Biochemist: How does this 92-residue minibinder sit on its target, a polymerase nucleotidyl transferase domain-containing protein from Planctomycetota?

Target: MPPLTEYKLLPEGVCTLTLAQVERLFGSFQRSDRRVKLYQQLSEYVTELRQAKLNVSLIVNGSFVMPAVDDPEDIDLILVLPRDWDSQADVRPFEYNLLSKRAIKRKYGFDVFVVRDGSPEEREWIAFFTQINVKWCQPPHDLPIDCKKGLVRITL

Starting binder: MSKGKEVFEEFRKYFKAIKEKGGSLIKEAKDYLIKELKSMTLEEIKVFSEFVRDDEFSNQMVNMITAFIKENISKERAQEILKLMAEVQGKK

Structural biologist: Binder helix 4 covers the target's Trp125 and Phe128, flanked by helices 1 and 2, while helix 5 reaches target Val134 and Ile145. All structures and outcomes here come from computation, not measurement.

Biochemist: What does the binder candidate Asn63→Leu + Lys70→Asn do?

Structural biologist: Asn63 only grazes the target; Lys70 hydrogen-bonds to target Gln131 and Ile145's backbone. The pair is predicted to improve binding and becomes the current lead. Leu63 nestles against target Phe128, Phe129, Gln131 and Asn133, probably outweighing the bonds Asn70 gives up.

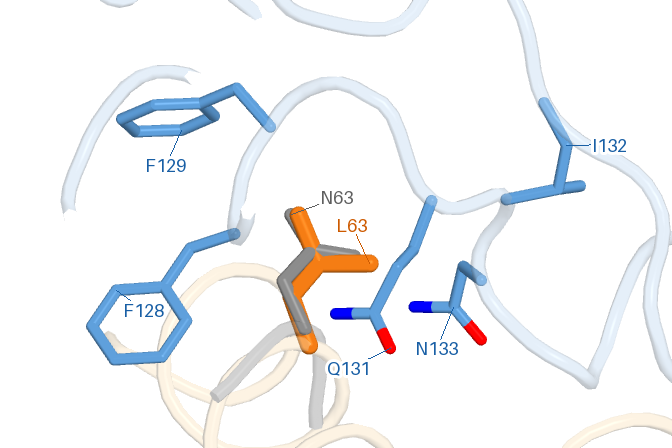
Asn63→Leu near target Phe128 and Phe129, with the old side chain gray, the new orange and target residues blue. Throughout, dashed lines are the polar contacts of just the one model drawn; the text goes by what most predictions agree on, which may be fewer bonds.

Biochemist: And Phe68→Asn + Ala86→Leu?

Structural biologist: Phe68 rests on target Phe128, Ala86 on target Val134 and Gln138. Predicted affinity is far lower, with no reliable placement. Lost aromatic packing or crowding by leucine could be responsible.

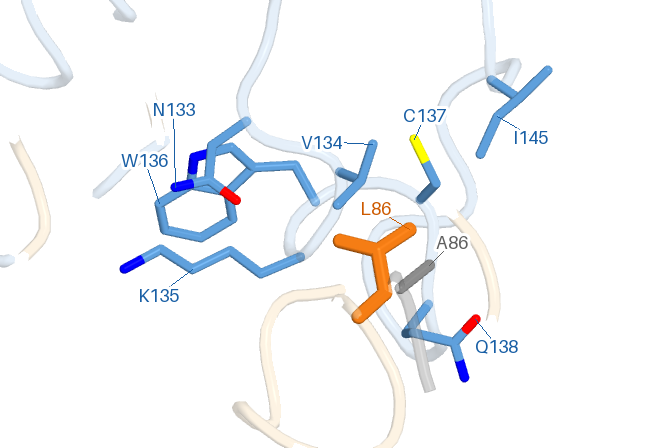
Ala86→Leu overlaid on the earlier pose, near target Val134 and Gln138.

Biochemist: What about Glu20→Met + Gly23→Ser + Ile26→Leu + Gln60→Asn?

Structural biologist: Glu20 and Gly23 are peripheral. Ile26 meets target Glu124 and Phe128, and Gln60 hydrogen-bonds to target Asp76 and Asp111. The modelled interaction gets weaker. Leu26 loses Phe128, and Asn60 bonds only to Asp76, perhaps being too short to bridge both aspartates.

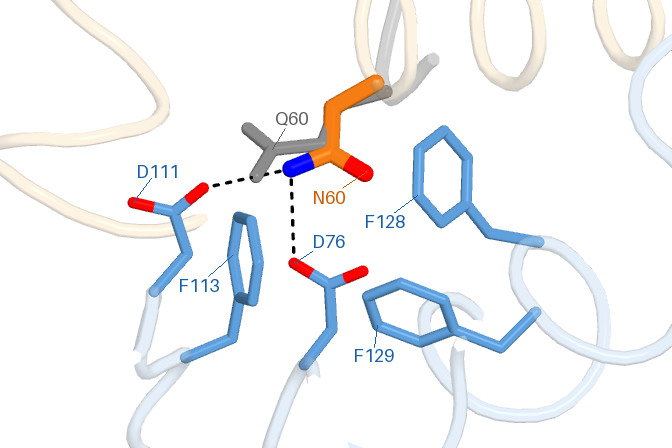
Gln60→Asn with target Asp76 and Asp111.

Biochemist: How does Gln79→Arg + Lys83→Met fare?

Structural biologist: Neither original residue has a lasting target contact. This brings a predicted gain and becomes the current lead. Both replacements reach target Ile145, suggesting that methionine and arginine's aliphatic stem help bury it.

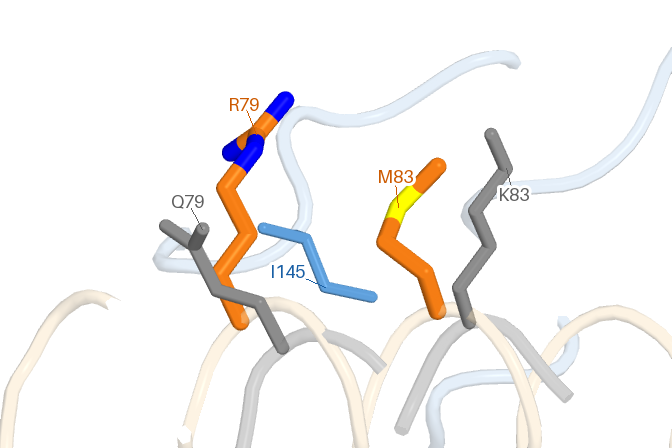
Gln79→Arg + Lys83→Met beside target Ile145.

Biochemist: And Ile26→Phe + Met83→His?

Structural biologist: Ile26 touches target Glu124 and Phe128; Met83 touches target Ile145. The candidate underperforms badly in silico. His83 keeps its partner, but Phe26 switches to target Trp125, and binder Ala67 and Phe68 lose Phe128. The larger ring may disrupt that cluster.

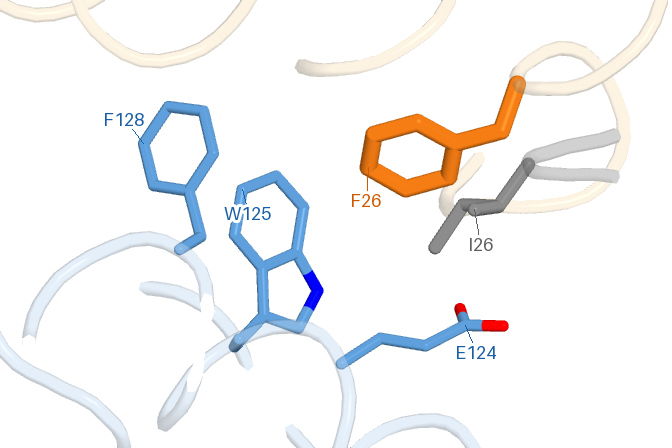
Ile26→Phe near target Glu124, Trp125 and Phe128.

Biochemist: What happens with Gly23→Asp + Met64→Phe + Ala67→Leu + Leu82→Glu?

Structural biologist: Gly23 skims target Glu121, Met64 and Ala67 flank target Phe128, and Leu82 covers target Val134 and Ile145. The predicted loss is large, and no convincing complex emerges. Crowding around Phe128 and poorly placed negative charges are plausible causes.

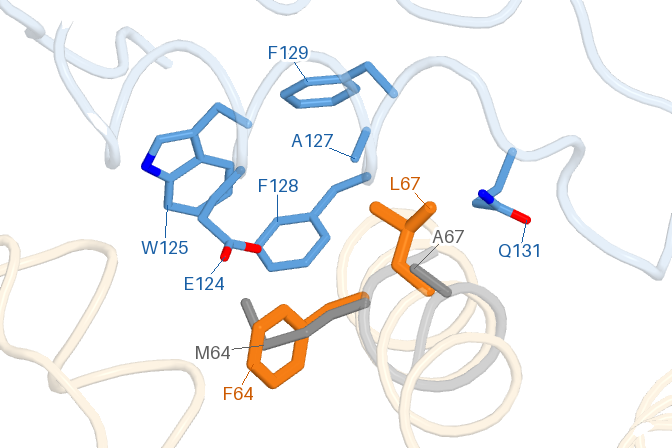
Met64→Phe + Ala67→Leu overlaid on the earlier pose, around target Phe128.

Biochemist: And Met85→Phe + Gln89→Gly?

Structural biologist: Met85 brushes target Val134, while Gln89 lies against it and target Lys135. Predicted affinity is lower. Phe85 remains marginal and Gly89 loses contact; glycine may also loosen the helix.

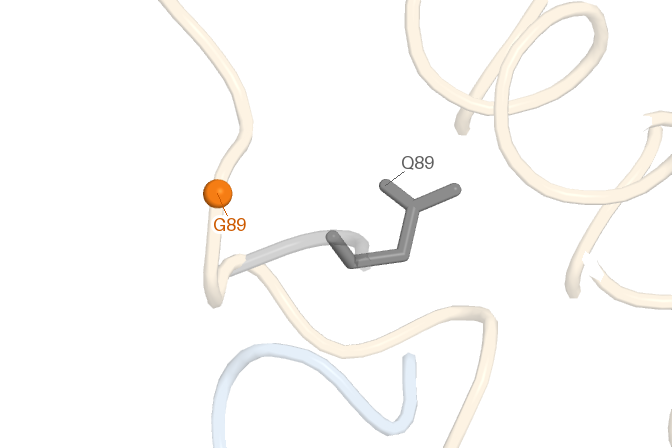
Gln89→Gly, with the old binder overlaid on the new pose.

Biochemist: What about Lys19→Gln + Met83→Trp?

Structural biologist: Lys19 forms a salt bridge with target Asp111 and a backbone hydrogen bond to target Lys101; Met83 meets target Ile145. Predicted binding is essentially unchanged, so the current lead stays. Gln19 trades the bridge for target Phe113, and Trp83 adds target Cys137 while binder Arg79 loses Ile145. These effects may cancel.

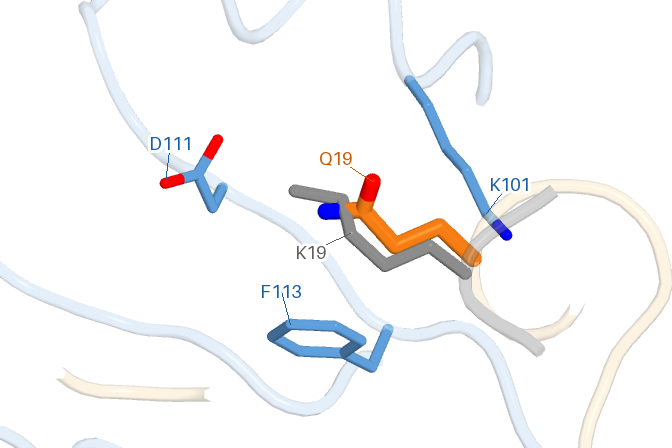
Lys19→Gln with target Lys101, Asp111 and Phe113.

Biochemist: And Asn59→Leu + Gln60→Arg?

Structural biologist: Asn59 hydrogen-bonds to target Asn133, Gln60 to target Asp76 and Asp111. The pair is predicted to impair binding severely, leaving the binder's position uncertain. Leucine's side chain cannot hydrogen-bond, and arginine may be too long here.

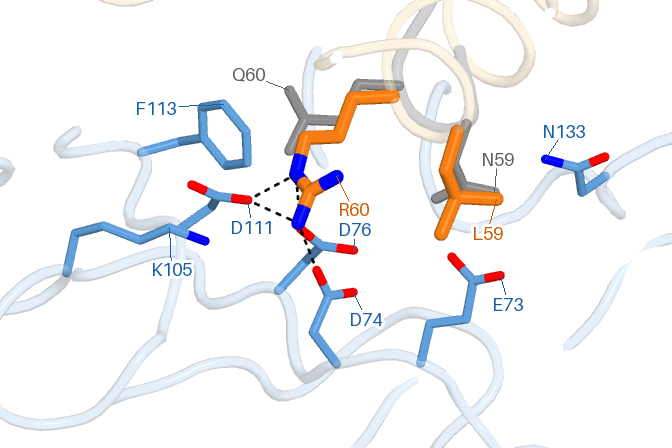
Asn59→Leu + Gln60→Arg near target Asp76, Asp111 and Asn133.

Biochemist: How about Gln60→Trp + Ala67→Ile + Phe68→Ile + Arg79→Tyr?

Structural biologist: Gln60 bridges those aspartates, Ala67 and Phe68 contact target Phe128, and Arg79 meets target Ile145. The modelled interaction gets much weaker. Tyr79 keeps its contact, but Trp60 packs without the hydrogen bonds, and neither new isoleucine reaches Phe128. Both the polar anchor and the aromatic patch seem disturbed.

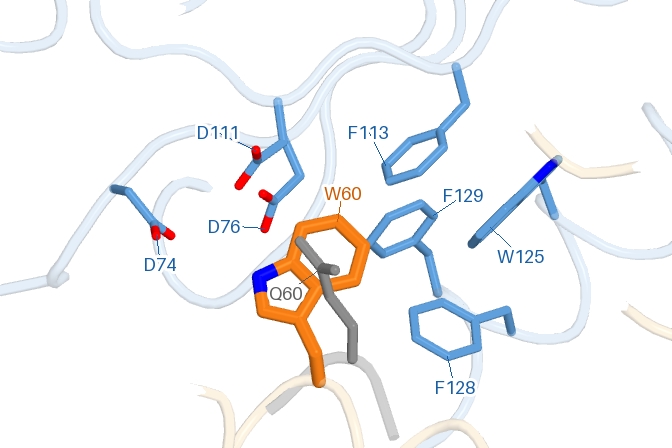
Gln60→Trp among target Asp76, Asp111, Phe113 and Phe128.

Biochemist: And Gly23→Tyr + Ile26→Leu + Leu82→His + Gln89→Met?

Structural biologist: Gly23 lies near target Glu121, Ile26 touches target Phe128, and Leu82 and Gln89 share target Val134. This candidate underperforms in silico. Tyr23 gains target Pro120 and Glu121, apparently too little compensation when Leu26 loses Phe128 and both His82 and Met89 lose Val134.

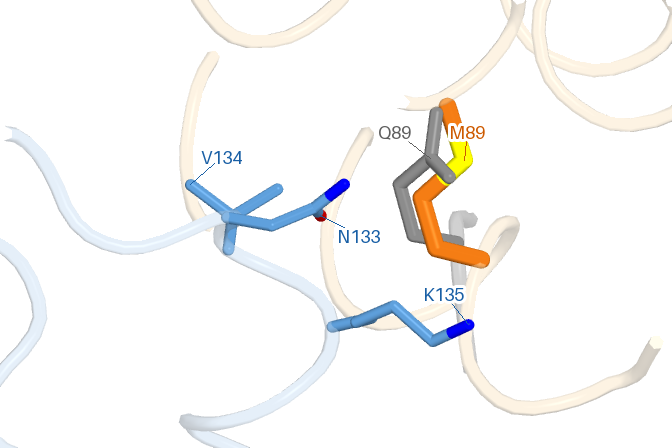
Gln89→Met beside target Val134 and Lys135.

Biochemist: What does Met64→His + Phe68→Ala + Leu82→Gln + Glu87→Asp do?

Structural biologist: Met64 and Phe68 cover target Phe128, Leu82 covers target Val134 and Ile145, and Glu87 grazes target Gln138. Predicted affinity is far lower, with no dependable arrangement to inspect. Stripping hydrophobic side chains from both patches is the likely cause.

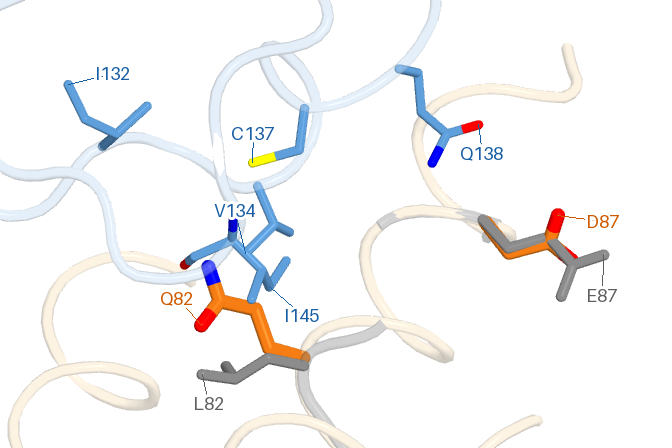
Leu82→Gln + Glu87→Asp overlaid on the earlier pose, near target Val134, Gln138 and Ile145.

Biochemist: And Glu20→Asp + Ile26→Met + Ala67→Val + Asn70→Arg?

Structural biologist: Glu20 skims target Lys101, Ile26 and Ala67 meet target Phe128, and Asn70 hydrogen-bonds to target Gln131 in the current lead. The result is a predicted loss. Those contacts persist, and Arg70 adds target Ile145 and Asp146, though binder Leu63 loses target Ile132 and binder Arg79 loses Ile145. The contacts offer no clear explanation.

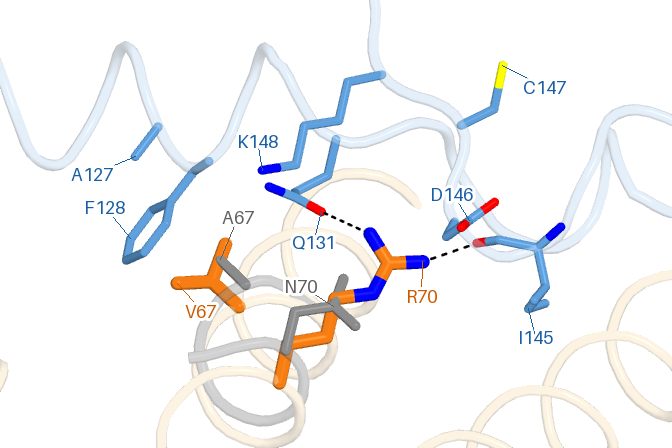
Ala67→Val + Asn70→Arg near target Phe128, Gln131 and Ile145.

Biochemist: What about Ala67→Val + Phe68→Tyr?

Structural biologist: Both original residues lean on target Phe128. The modelled interaction weakens. The replacements still touch that ring, but binder Ile26 loses it and Asn70 loses its bond to target Gln131. Even modest extra bulk may shift the neighbours.

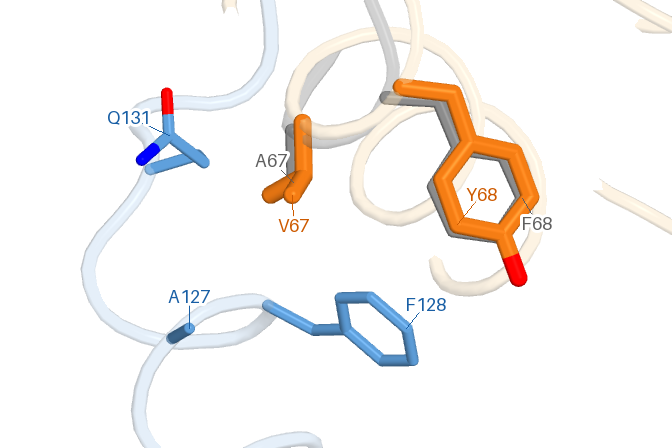
Ala67→Val + Phe68→Tyr with target Phe128 and Gln131.

Biochemist: And Leu63→Phe + Leu82→Met?

Structural biologist: Leu63 fits against target Phe129, Gln131, Ile132 and Asn133; Leu82 spans target Val134 and Ile145. These mutations are predicted to impair binding. Phe63 exchanges Ile132 for target Phe128, and Met82 loses Val134, suggesting that shape matters alongside hydrophobicity.

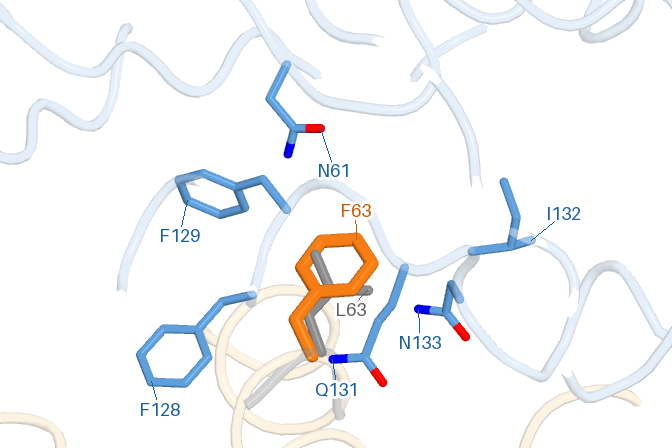
Leu63→Phe among target Phe128, Phe129 and Ile132.

Biochemist: How does Gly23→Ala + Gln60→Arg fare?

Structural biologist: Gly23 hardly reaches target Glu121, while Gln60 bonds to target Asp76 and Asp111. There is a large predicted loss. Ala23 contacts Glu121 and Arg60 forms salt bridges with both aspartates, but Arg60 loses target Phe113 and binder Met64 loses target Trp125. Complementary charge apparently cannot offset a poorer fit, though either mutation could contribute.

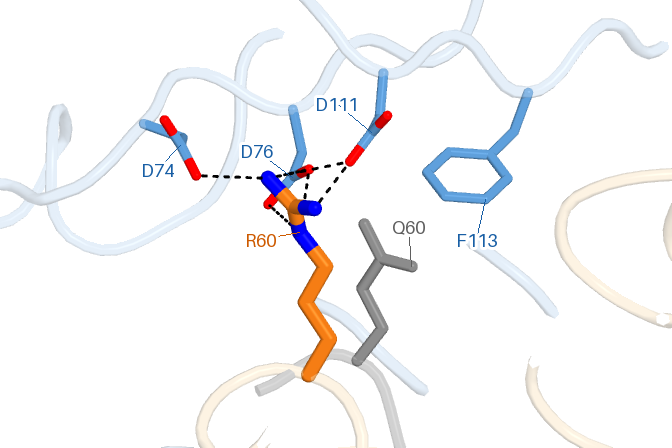
Gln60→Arg with target Asp76, Asp111 and Phe113.

Biochemist: And Ser24→Gly + Ser39→Ala + Phe57→Asn + Leu84→Ala?

Structural biologist: Ser24 brushes target Glu121; the others make no persistent target contact. The candidate outperforms the current lead in silico and replaces it. None of the new residues steadily touches the target, so contacts don't explain this. Glycine and asparagine may suit the binder's loops, and alanine its helices.

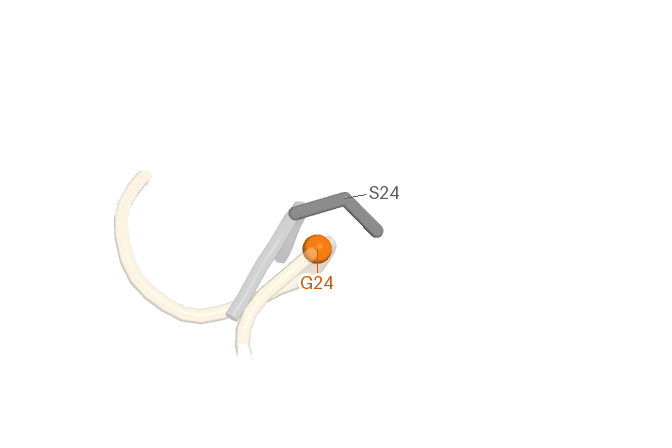
Ser24→Gly in the binder.

Biochemist: Which design is best overall?

Structural biologist: That one, with predicted binding far better than at the start. It carries Ser24→Gly + Ser39→Ala + Phe57→Asn + Asn63→Leu + Lys70→Asn + Gln79→Arg + Lys83→Met + Leu84→Ala.

Final binder: MSKGKEVFEEFRKYFKAIKEKGGGLIKEAKDYLIKELKAMTLEEIKVFSEFVRDDENSNQMVLMITAFINENISKERAREILMAMAEVQGKK

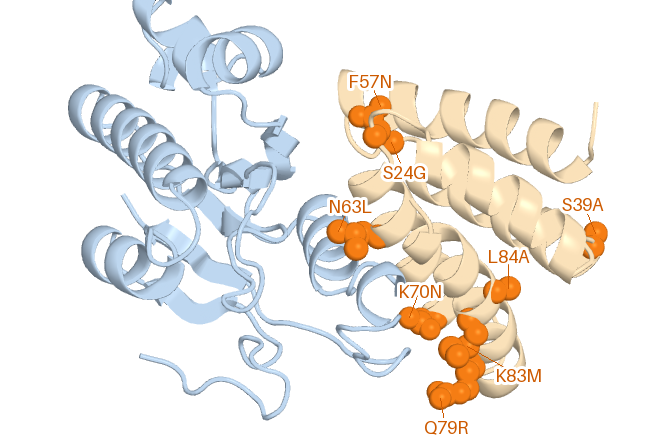
The final complex, with the target pale blue, the binder pale orange and mutated side chains as orange spheres.

Biochemist: So what does this target want from a binder?

Structural biologist: The predictions favor closely fitted hydrophobic side chains: Ile18, Ile26, Met64, a small Ala67 and an aromatic Phe68 around target Trp125 and Phe128, with Leu63 against target Phe129 and Ile132. They favor amides for hydrogen bonding, with Gln60 bridging target Asp76 and Asp111 and Asn59 meeting target Asn133. On helix 5, they favor Arg79, Leu82, Met83 and Gln89 covering target Val134 and Ile145.

They disfavor extra bulk around target Phe128, replacing binder Gln60 even with a positive charge, and polar residues at binder position 82. Since every candidate combines mutations, these individual preferences remain inferences.